# Designing a helical minibinder for profilin

The target was mammalian profilin, a small actin-binding protein. Its site was a patch of strands and nearby helices and loops, where hydrophobic side chains lay among several basic ones. The starting design, a 67-residue minibinder, met it with its second and third helices.

Target sequence: MLAEPRSGQQRVPQALRLPPPASPRQPEPSPWPQQQPREHPSSSAMAGWNAYIENLMADGMCQDAAIVGYKDSPSVWAAVPGKTFVNITPAEVGTLVGKDRSSFFVNGLTLGGQKCSVIRDSMMQEGDFTMDLRTKSSCGAPTFNITVTLTTKTLVLLMGKEGIHGGTINKKCHEMASHLRRSQY

Starting design: NEIEEFIEELFDKHDFEEDDSNAKEYKLYKEDIKDYYKSDKEKFKSLEEAKRTLTIIVTGHVKFLRQ

Predicted complex (target, then binder):
Amino acid sequence: MLAEPRSGQQRVPQALRLPPPASPRQPEPSPWPQQQPREHPSSSAMAGWNAYIENLMADGMCQDAAIVGYKDSPSVWAAVPGKTFVNITPAEVGTLVGKDRSSFFVNGLTLGGQKCSVIRDSMMQEGDFTMDLRTKSSCGAPTFNITVTLTTKTLVLLMGKEGIHGGTINKKCHEMASHLRRSQY
Amino acid sequence: NEIEEFIEELFDKHDFEEDDSNAKEYKLYKEDIKDYYKSDKEKFKSLEEAKRTLTIIVTGHVKFLRQ
Repeated sequence: MLAEPRSGQQRVPQALRLPPPASPRQPEPSPWPQQQPREHPSSSAMAGWNAYIENLMADGMCQDAAIVGYKDSPSVWAAVPGKTFVNITPAEVGTLVGKDRSSFFVNGLTLGGQKCSVIRDSMMQEGDFTMDLRTKSSCGAPTFNITVTLTTKTLVLLMGKEGIHGGTINKKCHEMASHLRRSQY
Repeated sequence: NEIEEFIEELFDKHDFEEDDSNAKEYKLYKEDIKDYYKSDKEKFKSLEEAKRTLTIIVTGHVKFLRQ
């Protein structure tokens, strides 16, 4: 193995470091690209999706994350347990992927019952696919930025901790979604 | 520039300085708008479109916060 000159840019975004449960050496398959697309992932595929949640949460910047199937019968494929996104409903998914892209700027929306203000919507825009939100406070409680990113089969949702810049959350969410899109998800 | 100046004017014209909790949320929302606009400003087709869109977004947010 040579110290190749092209090793100068080997950075794998954190969203792309997706360890399988037993992450062997090269050249093992990634946890997701070898799986066939299905309407609902199997129990084994659901365990693999939890590894994606763990990857999203690993740097300590985020407090919640989810991967949600939005086609046919929407459902949460993986999420941080005991938090907000695990409770996302099919109606809430319908609002996120719906044709009406304007009413939620005036009325807000909910995610797992959490009221949110929509700040920016580029979810249907090629090359972006992101929607940025902020949670609504109910009594001066802290609020948090959320990014939702659309892939071929899923929504990737990410909620930052208090004080974490929304652009950081957007970039992180977008990078994971881009990885999934390249893997046909 | 003209869109960033409009964002400042738009927030200044709304009565955002109510109580402490609303003031914090308005400030954070203004910071969000400015930060995302900085990243997305070329997506507006014209200054007029940008002003209409930002007015709707900010007005909706103020209404939503007051609920």

All structures and outcomes here came from computation, not from experiment. Each trial changed the binder and was compared with the working design, the best found up to that point.

## 1. D40N+I57F

The binder's Asp40 formed a salt bridge with profilin's Arg120, and Ile57 packed against profilin's Phe105. The variant ranked far worse, with no reliable bound structure. Losing the charge pair or crowding Phe105 could each have been responsible.

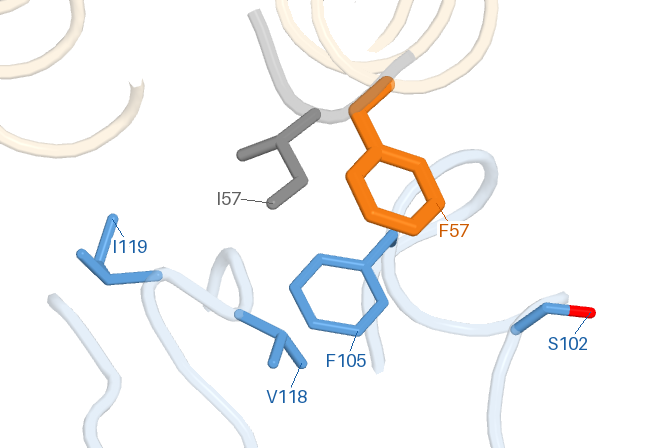
I57F beside profilin's Phe105, Val118 and Ile119, with the old side chain gray, the new one orange and target residues blue. Dashes in these pictures mark polar contacts in a single prediction; the text goes by what most predictions agree on, which may be fewer bonds.

## 2. E25D+L28R

Glu25 hydrogen-bonded to the backbone of the target's Ser137 and touched its Thr143, while Leu28 lay against its Arg134. These changes were predicted to destabilize the complex. The shorter Asp25 hardly reached either partner, and Arg28 put a positive charge beside Arg134. Both plausibly hurt, despite new contacts elsewhere.

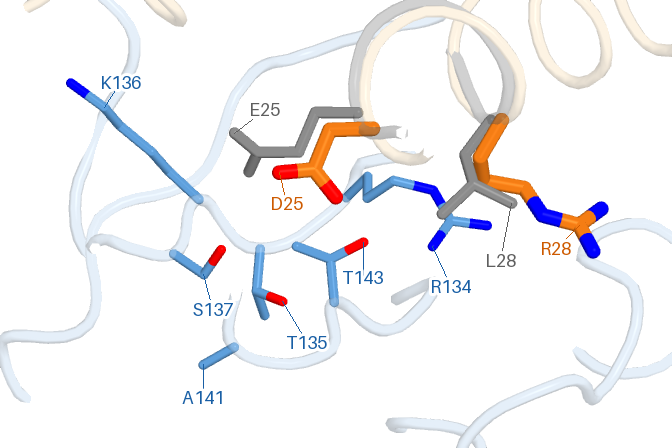
E25D+L28R near profilin's Arg134, Ser137 and Thr143.

## 3. Y36F

Tyr36 rested on profilin's Ile119, Arg120, Asp132 and Gly166, and hydrogen-bonded to the Gly166 backbone. Removing its hydroxyl was predicted to tighten binding, and the variant became the working design.

Phe36 lost the hydrogen bond but kept the packing and reached the target's Asn170. The binder's Glu25 also gained a salt bridge to Lys136, and its Tyr29 a hydrogen bond to the Val118 backbone. The ring apparently mattered more than the hydroxyl.

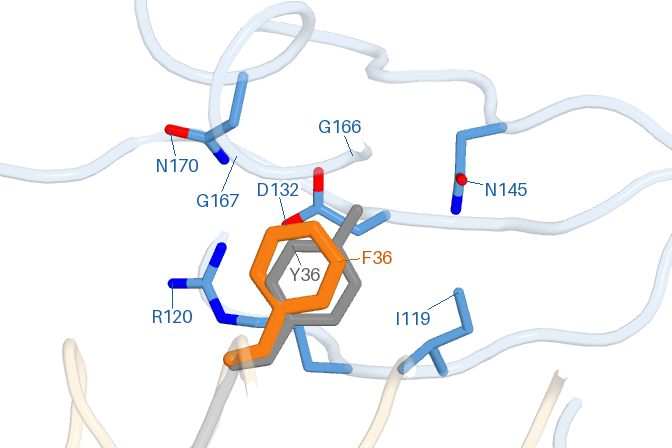
Y36F among profilin's Ile119, Arg120, Asp132, Gly166 and Asn170.

## 4. Y29S+F36P+K63Y+F64N

Tyr29 and Phe36 both packed on the target's Ile119, Lys63 touched its Val106, and Phe64 covered a patch including Asn107, Cys116 and Lys136. The ranking fell sharply, and no dependable pose emerged. Three interface rings had gone and a proline had entered a helix, so several causes were plausible.

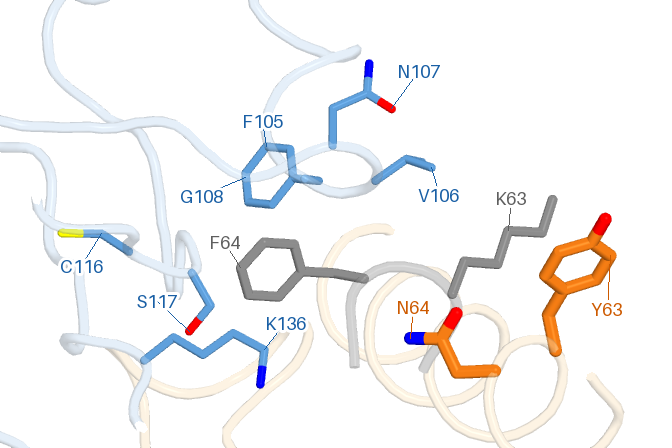
F64N and K63Y, overlaid on the earlier design's pose, near profilin's Val106, Asn107 and Lys136.

## 5. E25R+L28F

Glu25 paired with profilin's Lys136 and bonded to its Ser137 backbone; Leu28 touched its Arg134. Predicted binding was far weaker, and the binder could not be placed with confidence. Reversing the charge beside Lys136 was a likely cause, though the bulkier Phe28 may have contributed.

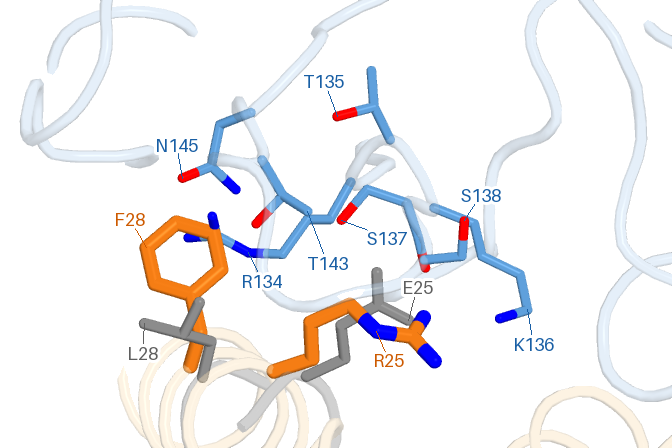
E25R+L28F, overlaid on the earlier design's pose, near profilin's Arg134, Lys136 and Ser137.

## 6. E25H+F36N

This trial replaced Glu25, the partner of the target's Lys136, and Phe36, which lay on its Ile119 and Arg120. The pair ranked much worse and left the binding mode uncertain. Histidine lacked the negative charge and asparagine the broad nonpolar face, and either loss might have sufficed.

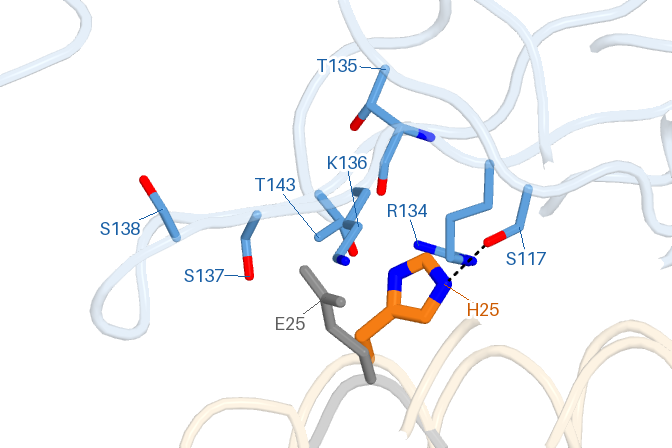
E25H near profilin's Lys136, Ser137 and Thr143.

## 7. S39I

Ser39 had no persistent contact with profilin. With isoleucine there, the design was predicted to bind more weakly. Ile39 reached the target's Asn170, but the binder's Tyr29 lost its bond to the Val118 backbone, perhaps through a small shift in the pose.

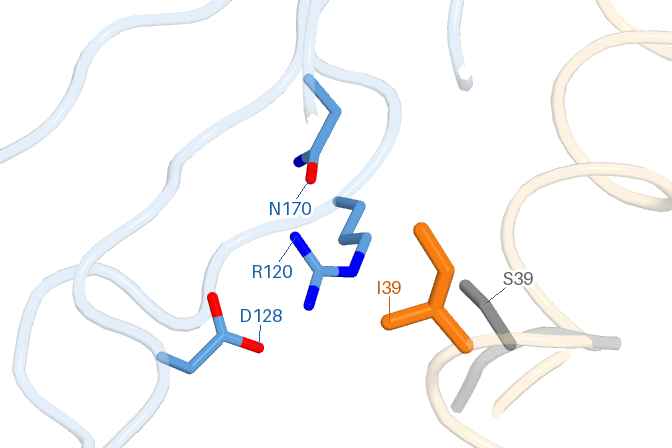
S39I near profilin's Arg120, Asp128 and Asn170.

## 8. G60L

Gly60, in the third helix, only grazed the target's Phe105 and Val106. The change ranked worse. Leu60 packed on both, yet the bond between the binder's Tyr29 and profilin's Val118 again disappeared. There may have been too little room for a large side chain.

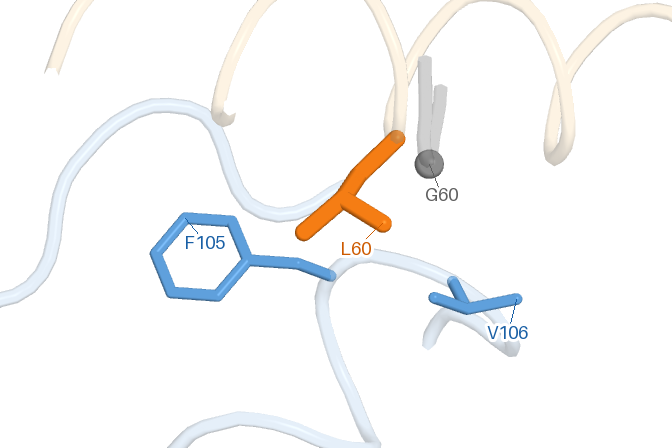
G60L facing profilin's Phe105 and Val106.

## 9. Y29F+H61F

Tyr29 packed on profilin's Ile119 and bonded to its Val118 backbone, while His61 lightly brushed its Phe105 and Ser117. Together the changes were predicted to stabilize the complex, and both were kept.

Phe29 stayed on Ile119 without the hydrogen bond, and Phe61 settled against Ser117, although the binder's Glu25 lost its salt bridge. Less polar rings may have been easier to bury, but neither change was tested alone.

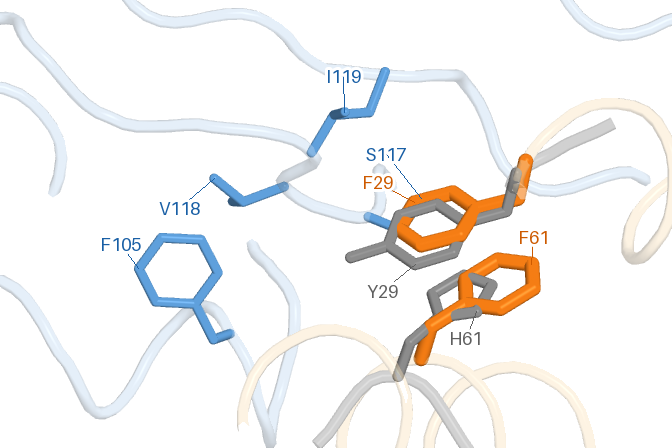
Y29F+H61F over profilin's Ser117, Val118 and Ile119.

## 10. L28Q+S39I+E42G+T53Y

Leu28 lay on the target's Arg134; Ser39, Glu42 and Thr53 made no lasting target contacts. This combination ranked better and became the working design.

Gln28 still packed on Arg134, Ile39 met profilin's Asn170, and Tyr53 just reached its Ile119 and Arg120. Gly42 stayed out of contact. Elsewhere, the binder's Gln67 bonded to the Val106 backbone, while its Asp32 and Ile33 lost contacts. No single change could be credited, and S39I alone had ranked worse.

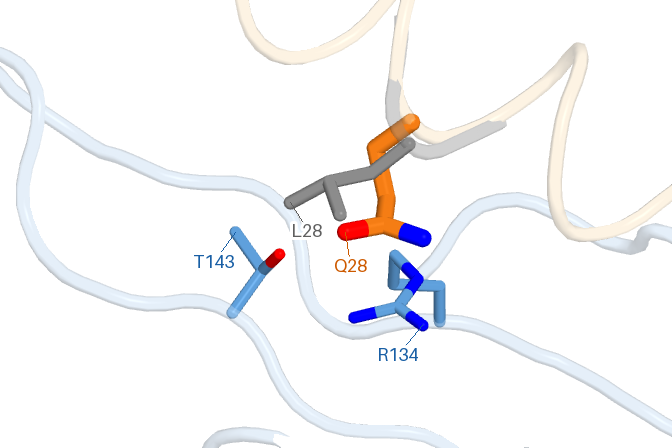
L28Q beside profilin's Arg134 and Thr143.

## 11. F61L

Phe61 packed against profilin's Ser117. Leucine left the ranking about the same and was not adopted. Leu61 made only glancing contacts, but the binder's Phe29 now touched the target's Ser117 and Arg134, possibly compensating.

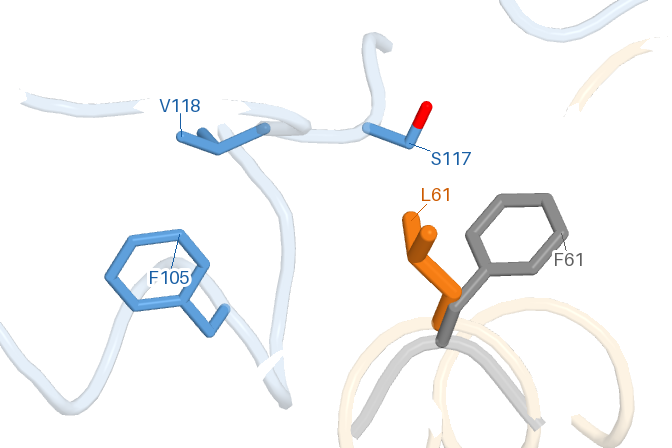
F61L near profilin's Phe105, Ser117 and Val118.

## 12. S21E+F29Y+F36Y+F61Y

Ser21 was away from the interface, Phe29 and Phe36 lay on the target's Ile119, and Phe61 on its Ser117. Predicted binding was essentially unchanged, so the working design stood.

The tyrosines kept the packing, Tyr36 bonded to profilin's Asn145, and Glu21 made no steady contact. Hydroxyls seemed tolerable in this combination, though opposing effects could have cancelled.

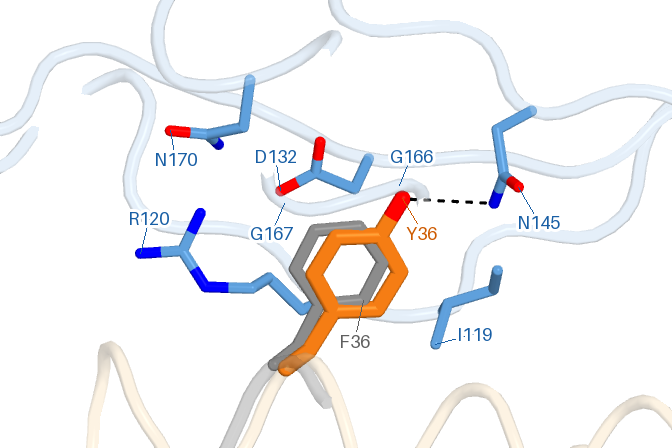
F36Y among profilin's Ile119, Arg120, Asp132 and Asn145.

## 13. I57Q

Ile57 rested on the target's Phe105. The variant ranked about level and was set aside. Gln57 exchanged that packing for a hydrogen bond to profilin's Ile119 backbone, apparently an even trade.

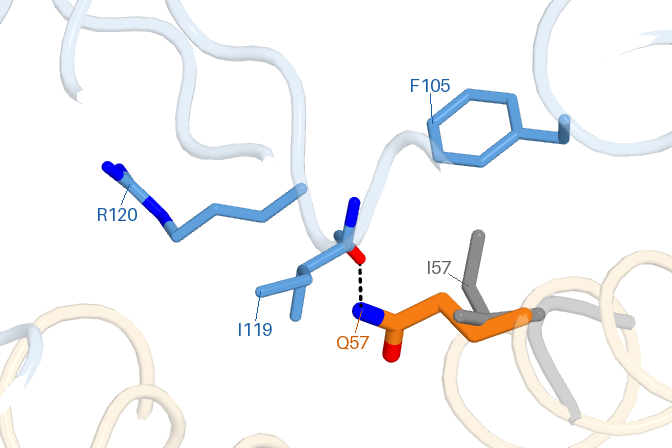
I57Q near profilin's Phe105, Ile119 and Arg120.

## 14. E25Q+D32E+F36Y+I39Y

Glu25 and Asp32 formed salt bridges with profilin's Lys136 and Arg134, respectively. Phe36 lay on the patch around its Ile119 and Gly166, and Ile39 on its Asn170. The set was predicted to destabilize the complex severely.

Gln25 bonded to the target's Ser137 but lost the charge pair. Glu32 kept its bridge but left Ile119, Tyr36 left Gly166, and Tyr39 moved onto Arg120. Those losses may have outweighed the new hydrogen bonds.

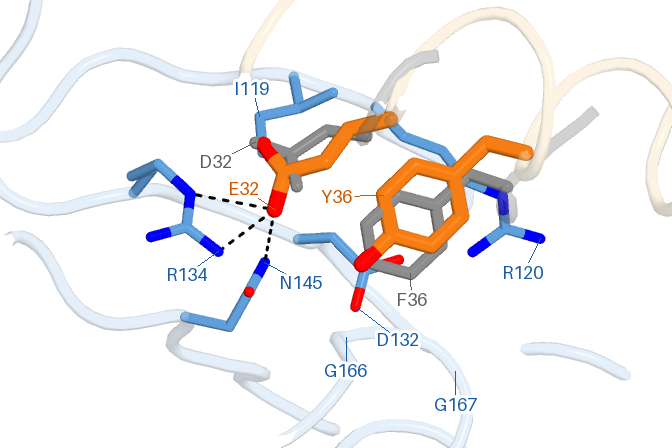
F36Y and D32E near profilin's Ile119, Arg134, Asn145 and Gly166.

## 15. L54K+I57Q

Leu54 had no steady target contact, and Ile57 packed on profilin's Phe105. Tighter binding was predicted, and both changes were carried forward.

Gln57 again bonded to the target's Ile119 backbone. The binder's Tyr53 now packed on Phe105 and bonded to the Asp121 backbone, and its Asp35 bonded to the Gly166 backbone, while Phe29 left Ile119. Since I57Q alone had been neutral, L54K probably helped, by itself or in combination. It must have done so indirectly, as Lys54 made no steady contact either.

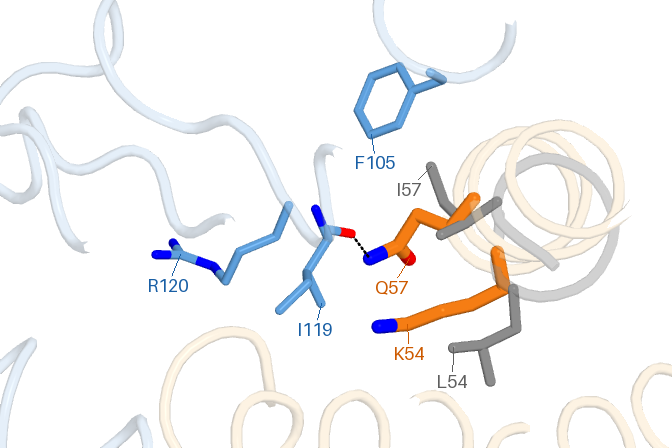
L54K+I57Q with profilin's Phe105, Ile119 and Arg120.

## What the predictions favored

The best design came from trial 15. It ranked far above the start, had a confidently modelled interface, and carried L28Q+Y29F+Y36F+S39I+E42G+T53Y+L54K+I57Q+H61F.

Final design: NEIEEFIEELFDKHDFEEDDSNAKEYKQFKEDIKDFYKIDKGKFKSLEEAKRYKTIQVTGFVKFLRQ

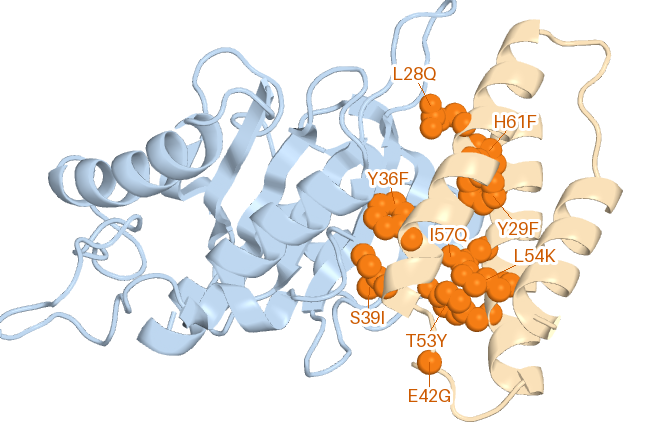
The final complex, with profilin pale blue, the binder pale orange and side chains differing from the start as orange spheres.

The predictions favored acidic binder residues facing profilin's basic ones: Glu25 at Lys136, Asp32 at Arg134 and Asp40 at Arg120. They also favored rings at binder positions 36, over Ile119 and Arg120, and 64, over the patch around Cys116. Phe36 had the clearest support; the others were altered only alongside further changes.

On the third helix, the binder's Tyr53 covered the target's Phe105, and Tyr53, Gln57 and Gln67 bonded to the target backbone. Position 61 tolerated phenylalanine, tyrosine or leucine, and position 57 isoleucine or glutamine.

The predictions argued against bulk at binder position 60 and, less directly, against positive charge at 25 or 28, shortening or neutralizing Glu25, and proline or asparagine at 36. An added contact alone did not ensure a better ranking.